# Reading a minibinder's interface with LptA

A proline sits just ahead of a β-strand in our target, the lipopolysaccharide export system protein LptA from Paracoccaceae. A 72-residue minibinder rests a helix against this ring and pairs its second strand with the target's strand.

Target sequence: MLRPLMIALLLSAGPAAAQNVAFGGMRADTSAPVEVSADNLSVDQSDGSAVFSGNVVIGQGEMRLAAERVTVIYAEGGQDRIKALKAEGAVTLVSGTDAAEAAEADYDVESGIVVLSGDVVLTQGRNVLTGDRMRVDIGAGTAQVEGRVRSVLQPGGN

Starting binder: PPFLFALLPIFRSRRDPRLFELVVRRMRRLARRLAARGYRVIFVIVKNRGYNDYDDYYDYYTVYLLYFPRPP

This is the structural model for those sequences.
Amino acid sequence: MLRPLMIALLLSAGPAAAQNVAFGGMRADTSAPVEVSADNLSVDQSDGSAVFSGNVVIGQGEMRLAAERVTVIYAEGGQDRIKALKAEGAVTLVSGTDAAEAAEADYDVESGIVVLSGDVVLTQGRNVLTGDRMRVDIGAGTAQVEGRVRSVLQPGGN
Amino acid sequence: PPFLFALLPIFRSRRDPRLFELVVRRMRRLARRLAARGYRVIFVIVKNRGYNDYDDYYDYYTVYLLYFPRPP
């Protein structure tokens, strides 16, 4: 089973608190309902693919992900199970007071992992991190920024 | 079938936004109750700007509630 990425998962390893940052502060509840709003939904009859477009917002608990377009990715074995939501176009992910921007995101609904890619900018208060890719574990409230990581600390003026 | 088409489009309201808000609130509450019982729930709101009217172009909303048992 090459697809049980759910297991192998990808990922394995612990995120590592030492090289990572908090995101959303452990407030995400991955068992909460996922809410999706959009201006349009298009379904291709030939393969059942579904695309949300126009002001798309995906929410779960306090987490909100906004994009211009979101495509449903089905799990292997049929169209009755959803593996992921792929977001494109001015992606913004917000949880609590933390926010991240990227060109794309892949949200694995089963694991609660969001991977942002494409000019990632993470903002936490006055702290800004930039990188090529950011992996967020919604359930743990942690994130890892990778790829040409740059950090800017902007202490508030007195 | 795709989860987003597994439900009925439940409500459309253009003239009474309070009714739409009430329906969404009740559906959201149902979604939370199903999630608490162990279901994976996806709640969907699609805002449509139909043009199937001749001169009376209007907006309407289709609301879906999808729920599945969680995998073990």

Every structure here, and every effect on binding, comes from computation rather than experiment. Each variant is compared with the parent sequence, the best design so far, and all substitutions are in the binder.

## 1. V41->S

Q: What does V41->S do in the binder's second strand?

A: Predicted affinity decreases sharply. Valine lies against target P33 and shares a backbone hydrogen bond with target V34, whereas the serine variant cannot be placed reliably. Serine keeps the backbone groups, so valine's nonpolar, β-branched side chain probably matters.

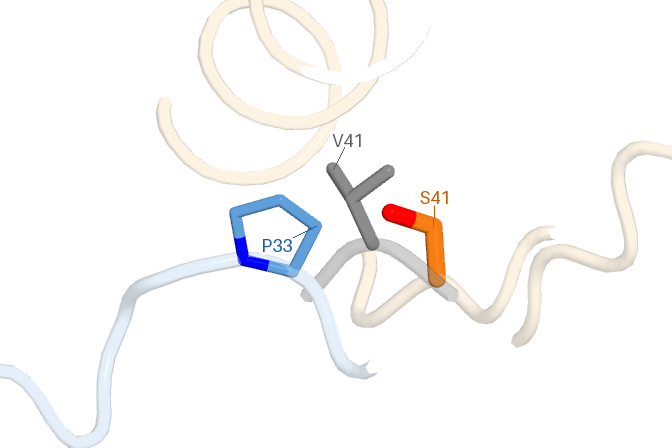
V41->S beside target P33, with the old side chain gray, the new one orange and target residues blue. In every panel, a dashed line is a polar contact in that particular model; the text goes by what most predictions agree on, which may be fewer bonds.

## 2. V41->L

Q: How does V41->L, a nonpolar substitution, compare?

A: It scores far below the parent sequence, again without a dependable binding mode. Hydrophobicity alone seems insufficient beside target P33; valine's compact shape and preference for strands may both count.

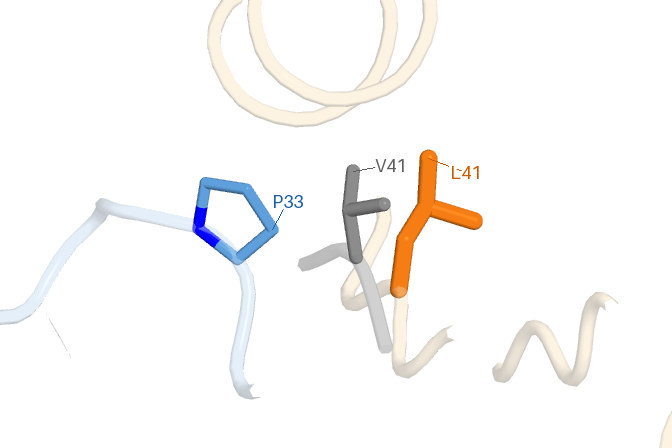
V41->L beside target P33.

## 3. V44->T

Q: What follows from V44->T, further along the strand?

A: The variant is less likely to bind, by the model. Valine touches target F52, but with threonine the binder's placement is uncertain. The shapes are similar, which suggests that a hydroxyl suits this aromatic neighbor less well than a methyl.

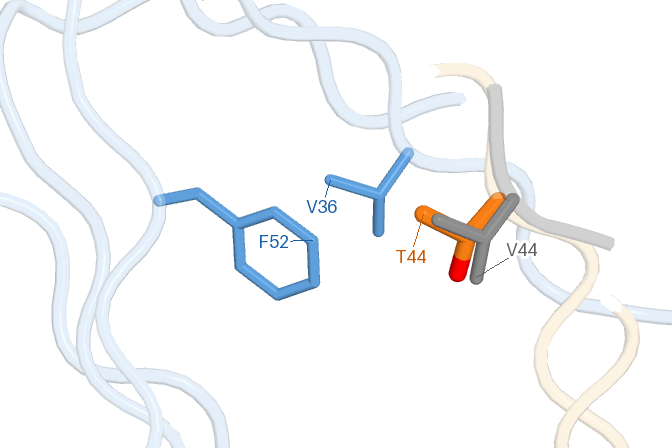
V44->T with target V36 and F52.

## 4. V46->I

Q: What happens with V46->I on the same strand?

A: Predicted affinity increases. Isoleucine keeps valine's contacts with target N40 and L41 and also reaches F52, plausibly filling space while preserving β-branching. I46 joins the parent sequence.

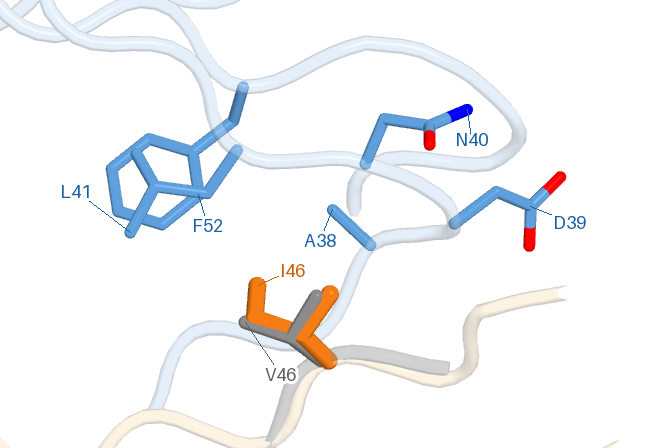
V46->I among target A38, D39, N40, L41 and F52.

## 5. I42->H/K47->M

Q: How does the second strand respond to I42->H/K47->M?

A: The modelled interface deteriorates greatly, leaving no trustworthy arrangement. In the parent sequence, I42 grazes target V34, V36 and I82, while K47 pairs its backbone with target A38. A polar histidine may suit that greasy patch poorly, but the two effects cannot be separated.

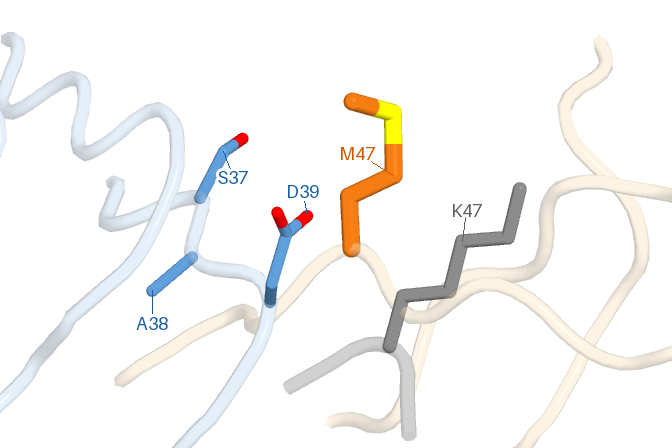
K47->M near target S37, A38 and D39.

## 6. L4->G

Q: What comes of L4->G in the binder's N-terminal loop?

A: Predicted affinity is essentially unchanged, and leucine stays. Neither residue holds a consistent target contact here. Elsewhere, binder R40, F68 and P71 gain contacts and R70 loses a hydrogen bond, with no evident net effect.

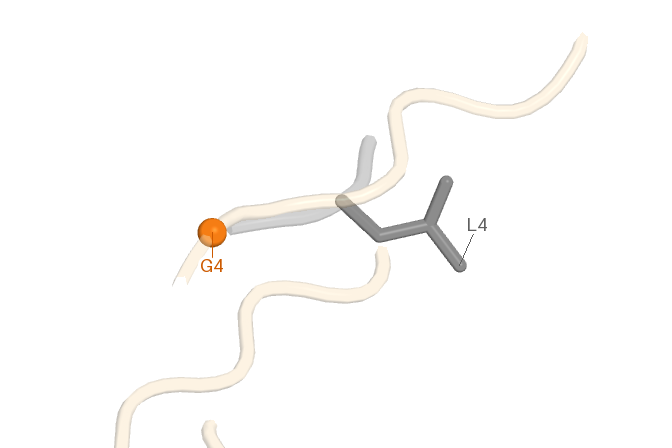
L4->G, with the old binder laid onto the new pose and no target residue close enough to draw.

## 7. R32->Q

Q: What does R32->Q do in the first helix?

A: The variant scores level with the parent sequence and is not kept. Arginine leans on target P33, which glutamine only brushes, and binder R28 loses its packing against target E35. Neither close contact appears essential.

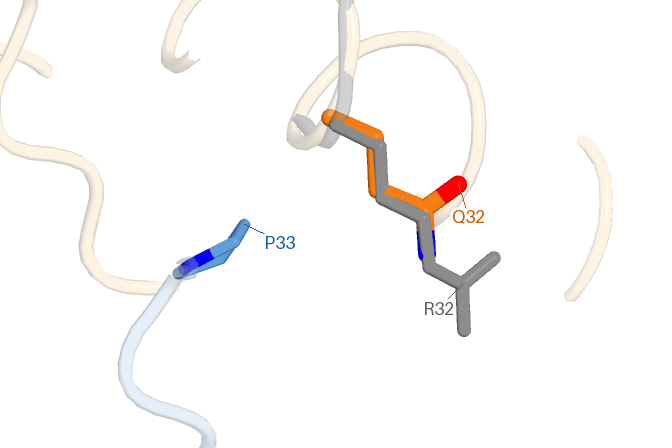
R32->Q beside target P33.

## 8. A35->V

Q: And A35->V, a helical turn away?

A: This substitution is expected to reduce affinity. Alanine sits against target P33, and the valine variant has no convincing docked position. The extra bulk may crowd the helix's close approach.

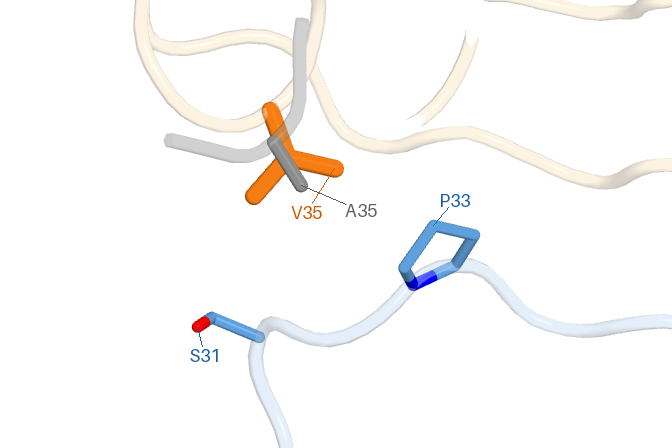
A35->V with target S31 and P33.

## 9. I42->Q/I46->L

Q: How does I42->Q/I46->L fare in the second strand?

A: It scores far below the parent sequence, and its geometry is unresolved. It replaces both I42, near target V34, V36 and I82, and I46, against target N40, L41 and F52. As in variant 5, polarity at position 42 is a suspect, though leucine's different branching could also contribute.

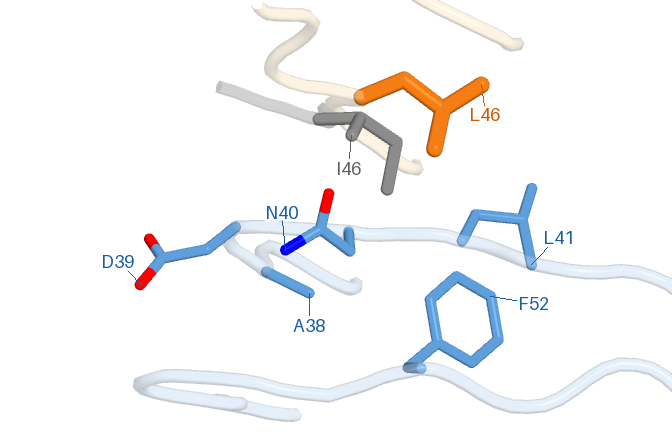
I46->L, laid onto the earlier design's pose, with target A38, D39, N40, L41 and F52.

## 10. F68->Y

Q: What is the effect of F68->Y in the third strand?

A: The modelled interface improves greatly. Phenylalanine merely skims target D80, whereas tyrosine lies against target R81 and hydrogen-bonds to the backbone of I82. The added hydroxyl probably anchors the ring to this loop. Binder R40 also gains a hydrogen bond to target T30, while binder R70 loses one to target S31. Y68 is carried forward.

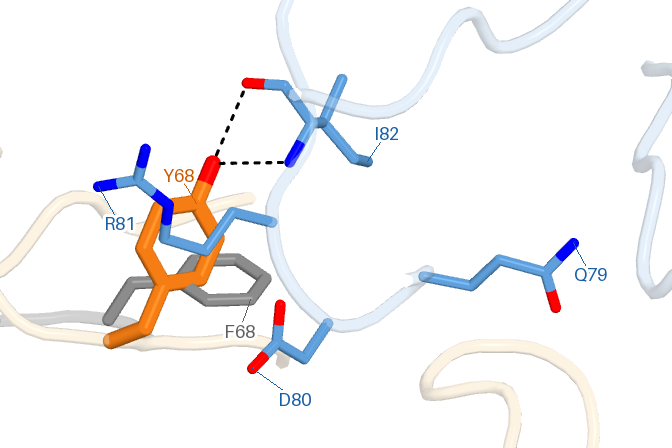
F68->Y with target Q79, D80, R81 and I82.

## 11. R40->S

Q: Where does R40->S, early in the second strand, leave us?

A: Predicted affinity decreases. Arginine hydrogen-bonds to the backbones of target T30 and V109 and rests against V109. Serine makes no lasting contact, presumably being too short to bridge those loops.

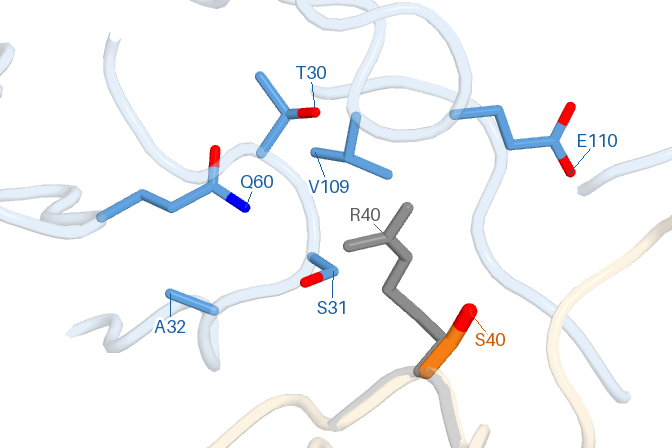
R40->S with target T30, S31, A32, Q60, V109 and E110.

## 12. D55->G

Q: What about D55->G in a binder loop?

A: The variant is about as likely to bind, by the model, and D55 remains. Neither residue engages the target consistently, so this position seems to lie outside the interface.

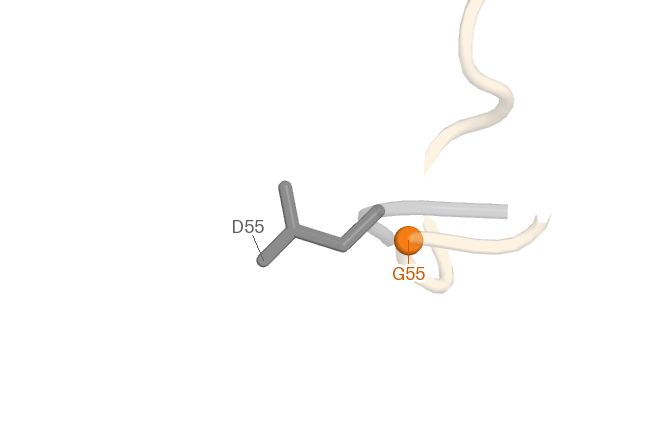
D55->G, with no target residue close enough to draw.

## 13. P2->L

Q: What does P2->L do near the N-terminus?

A: Predicted affinity holds about steady, and proline stays. Proline glances off target Q79, and leucine off Q79 and D80, contacts probably too slight to matter.

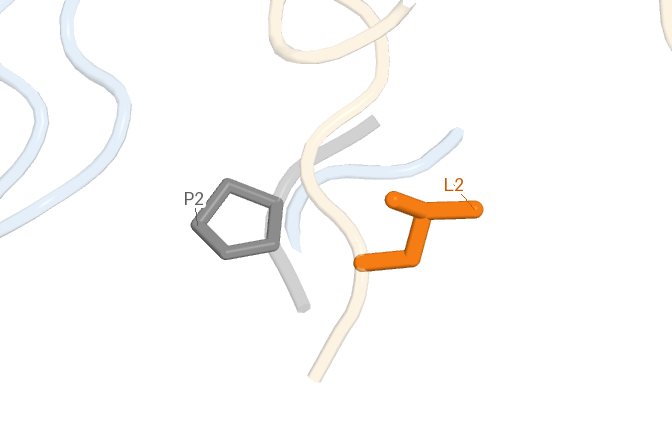
P2->L, with the old binder laid onto the new pose and no target residue near enough to show.

## 14. Y68->Q/R70->K

Q: How does Y68->Q/R70->K, in the third strand and following loop, compare?

A: The modelled interface deteriorates markedly. Glutamine still meets target R81 and lysine still meets target S31, but position 68's hydrogen bond to target I82 disappears, as does binder R40's to target T30. Given variant 10, losing tyrosine is the likelier cause, although lysine is not tested alone.

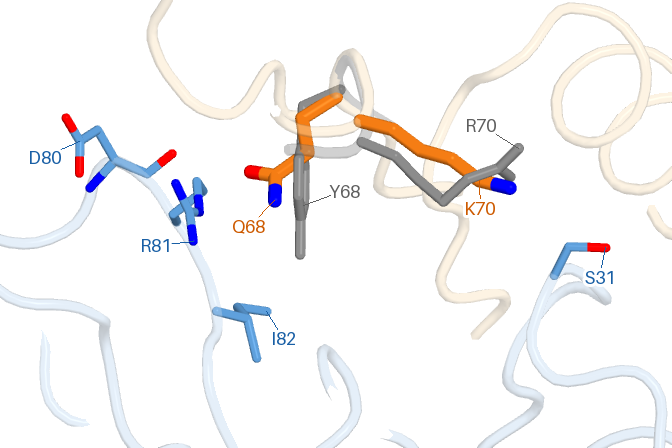
Y68->Q/R70->K with target S31, D80, R81 and I82.

## 15. F3->N/N48->E

Q: What results from F3->N/N48->E, in the N-terminal loop and second strand?

A: The pair is expected to enhance affinity. F3 lies against target Q79 and D80; asparagine stays against Q79 and hydrogen-bonds to target Y74, Q79 and the backbone of G48. Binder position 48 hardly reaches target D39 and N40 in either form. The new bonds are a plausible explanation, but neither substitution is isolated. Both enter the parent sequence.

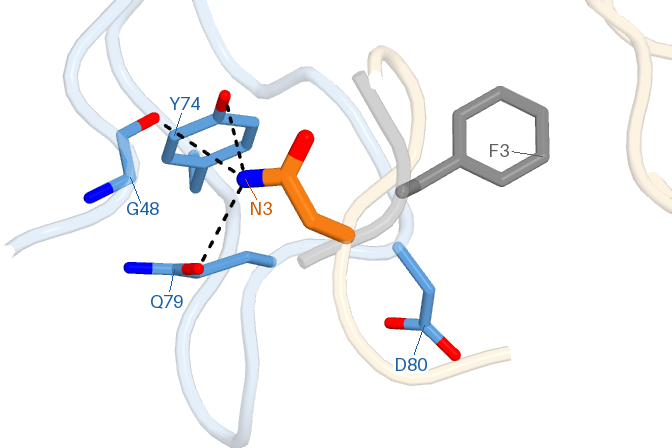
F3->N with target G48, Y74, Q79 and D80.

## 16. F5->M/Y68->Q

Q: What happens with F5->M/Y68->Q, in the N-terminal loop and third strand?

A: The variant is far less likely to bind, by the model. F5 nestles among target L41, V43, A50, F52, V72, Y74 and I82, whereas methionine finds no stable contact. Q68 keeps touching target R81 but lacks the bond to I82, and binder N3 loses its hydrogen bonds. The F5 ring may hold the loop in place, though either substitution could drive the decline.

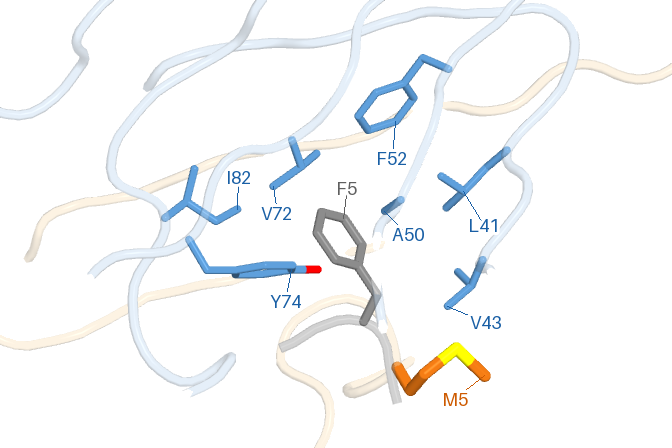
F5->M with target L41, V43, A50, F52, V72, Y74 and I82.

## 17. I45->V

Q: What does I45->V do in the middle of the second strand?

A: It scores about the same as the parent sequence, which keeps isoleucine. Valine gives up contact with target S37 but preserves the backbone hydrogen bonds to target V36 and A38, apparently this position's main contribution.

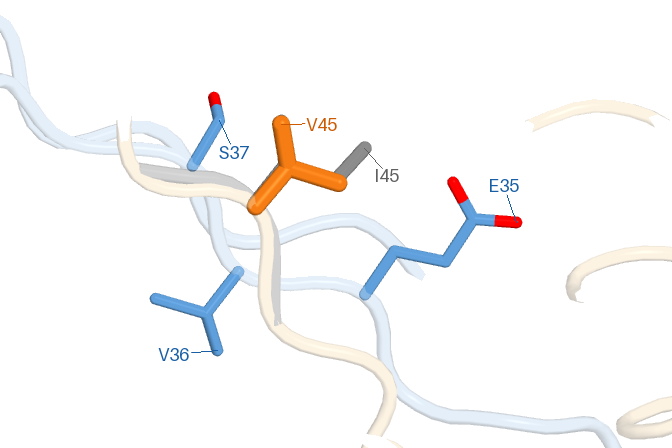
I45->V with target E35, V36 and S37.

## What this target wants

The best design is variant 15, which carries F3->N/V46->I/N48->E/F68->Y and has a predicted affinity far above that of the start.

Final binder: PPNLFALLPIFRSRRDPRLFELVVRRMRRLARRLAARGYRVIFVIIKERGYNDYDDYYDYYTVYLLYYPRPP

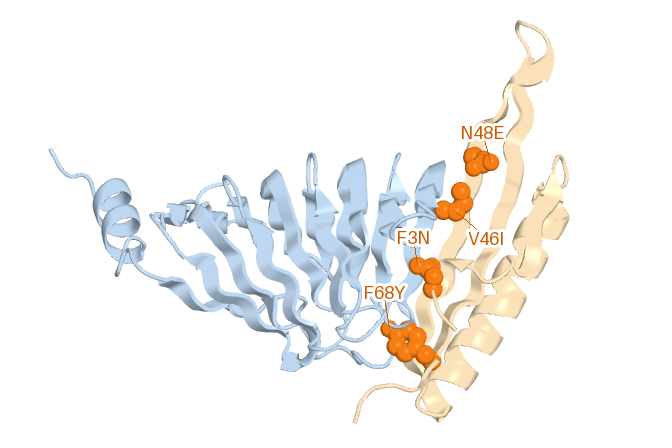
The final complex, with the target pale blue, the binder pale orange and side chains that differ from the start as orange spheres.

The predictions favor a binder strand, positions 41 to 47, that pairs its backbone with target V34, V36 and A38. Its key side chains are nonpolar and β-branched: V41 against target P33, V44 and I46 against target F52, and probably I42. Alanine suits binder position 35, where the helix meets the proline.

Around that strand, they favor side chains that reach the backbone of target loops, notably binder Y68 and R40. Paired substitutions also suggest phenylalanine at position 5, in the hydrophobic pocket, and asparagine at position 3, bonding to its rim.

They disfavor serine or leucine at binder position 41, threonine at 44, the bulkier valine at 35 and a short serine at 40. Polar residues at 42 and glutamine at 68 also look unfavorable, though these appear only alongside other substitutions.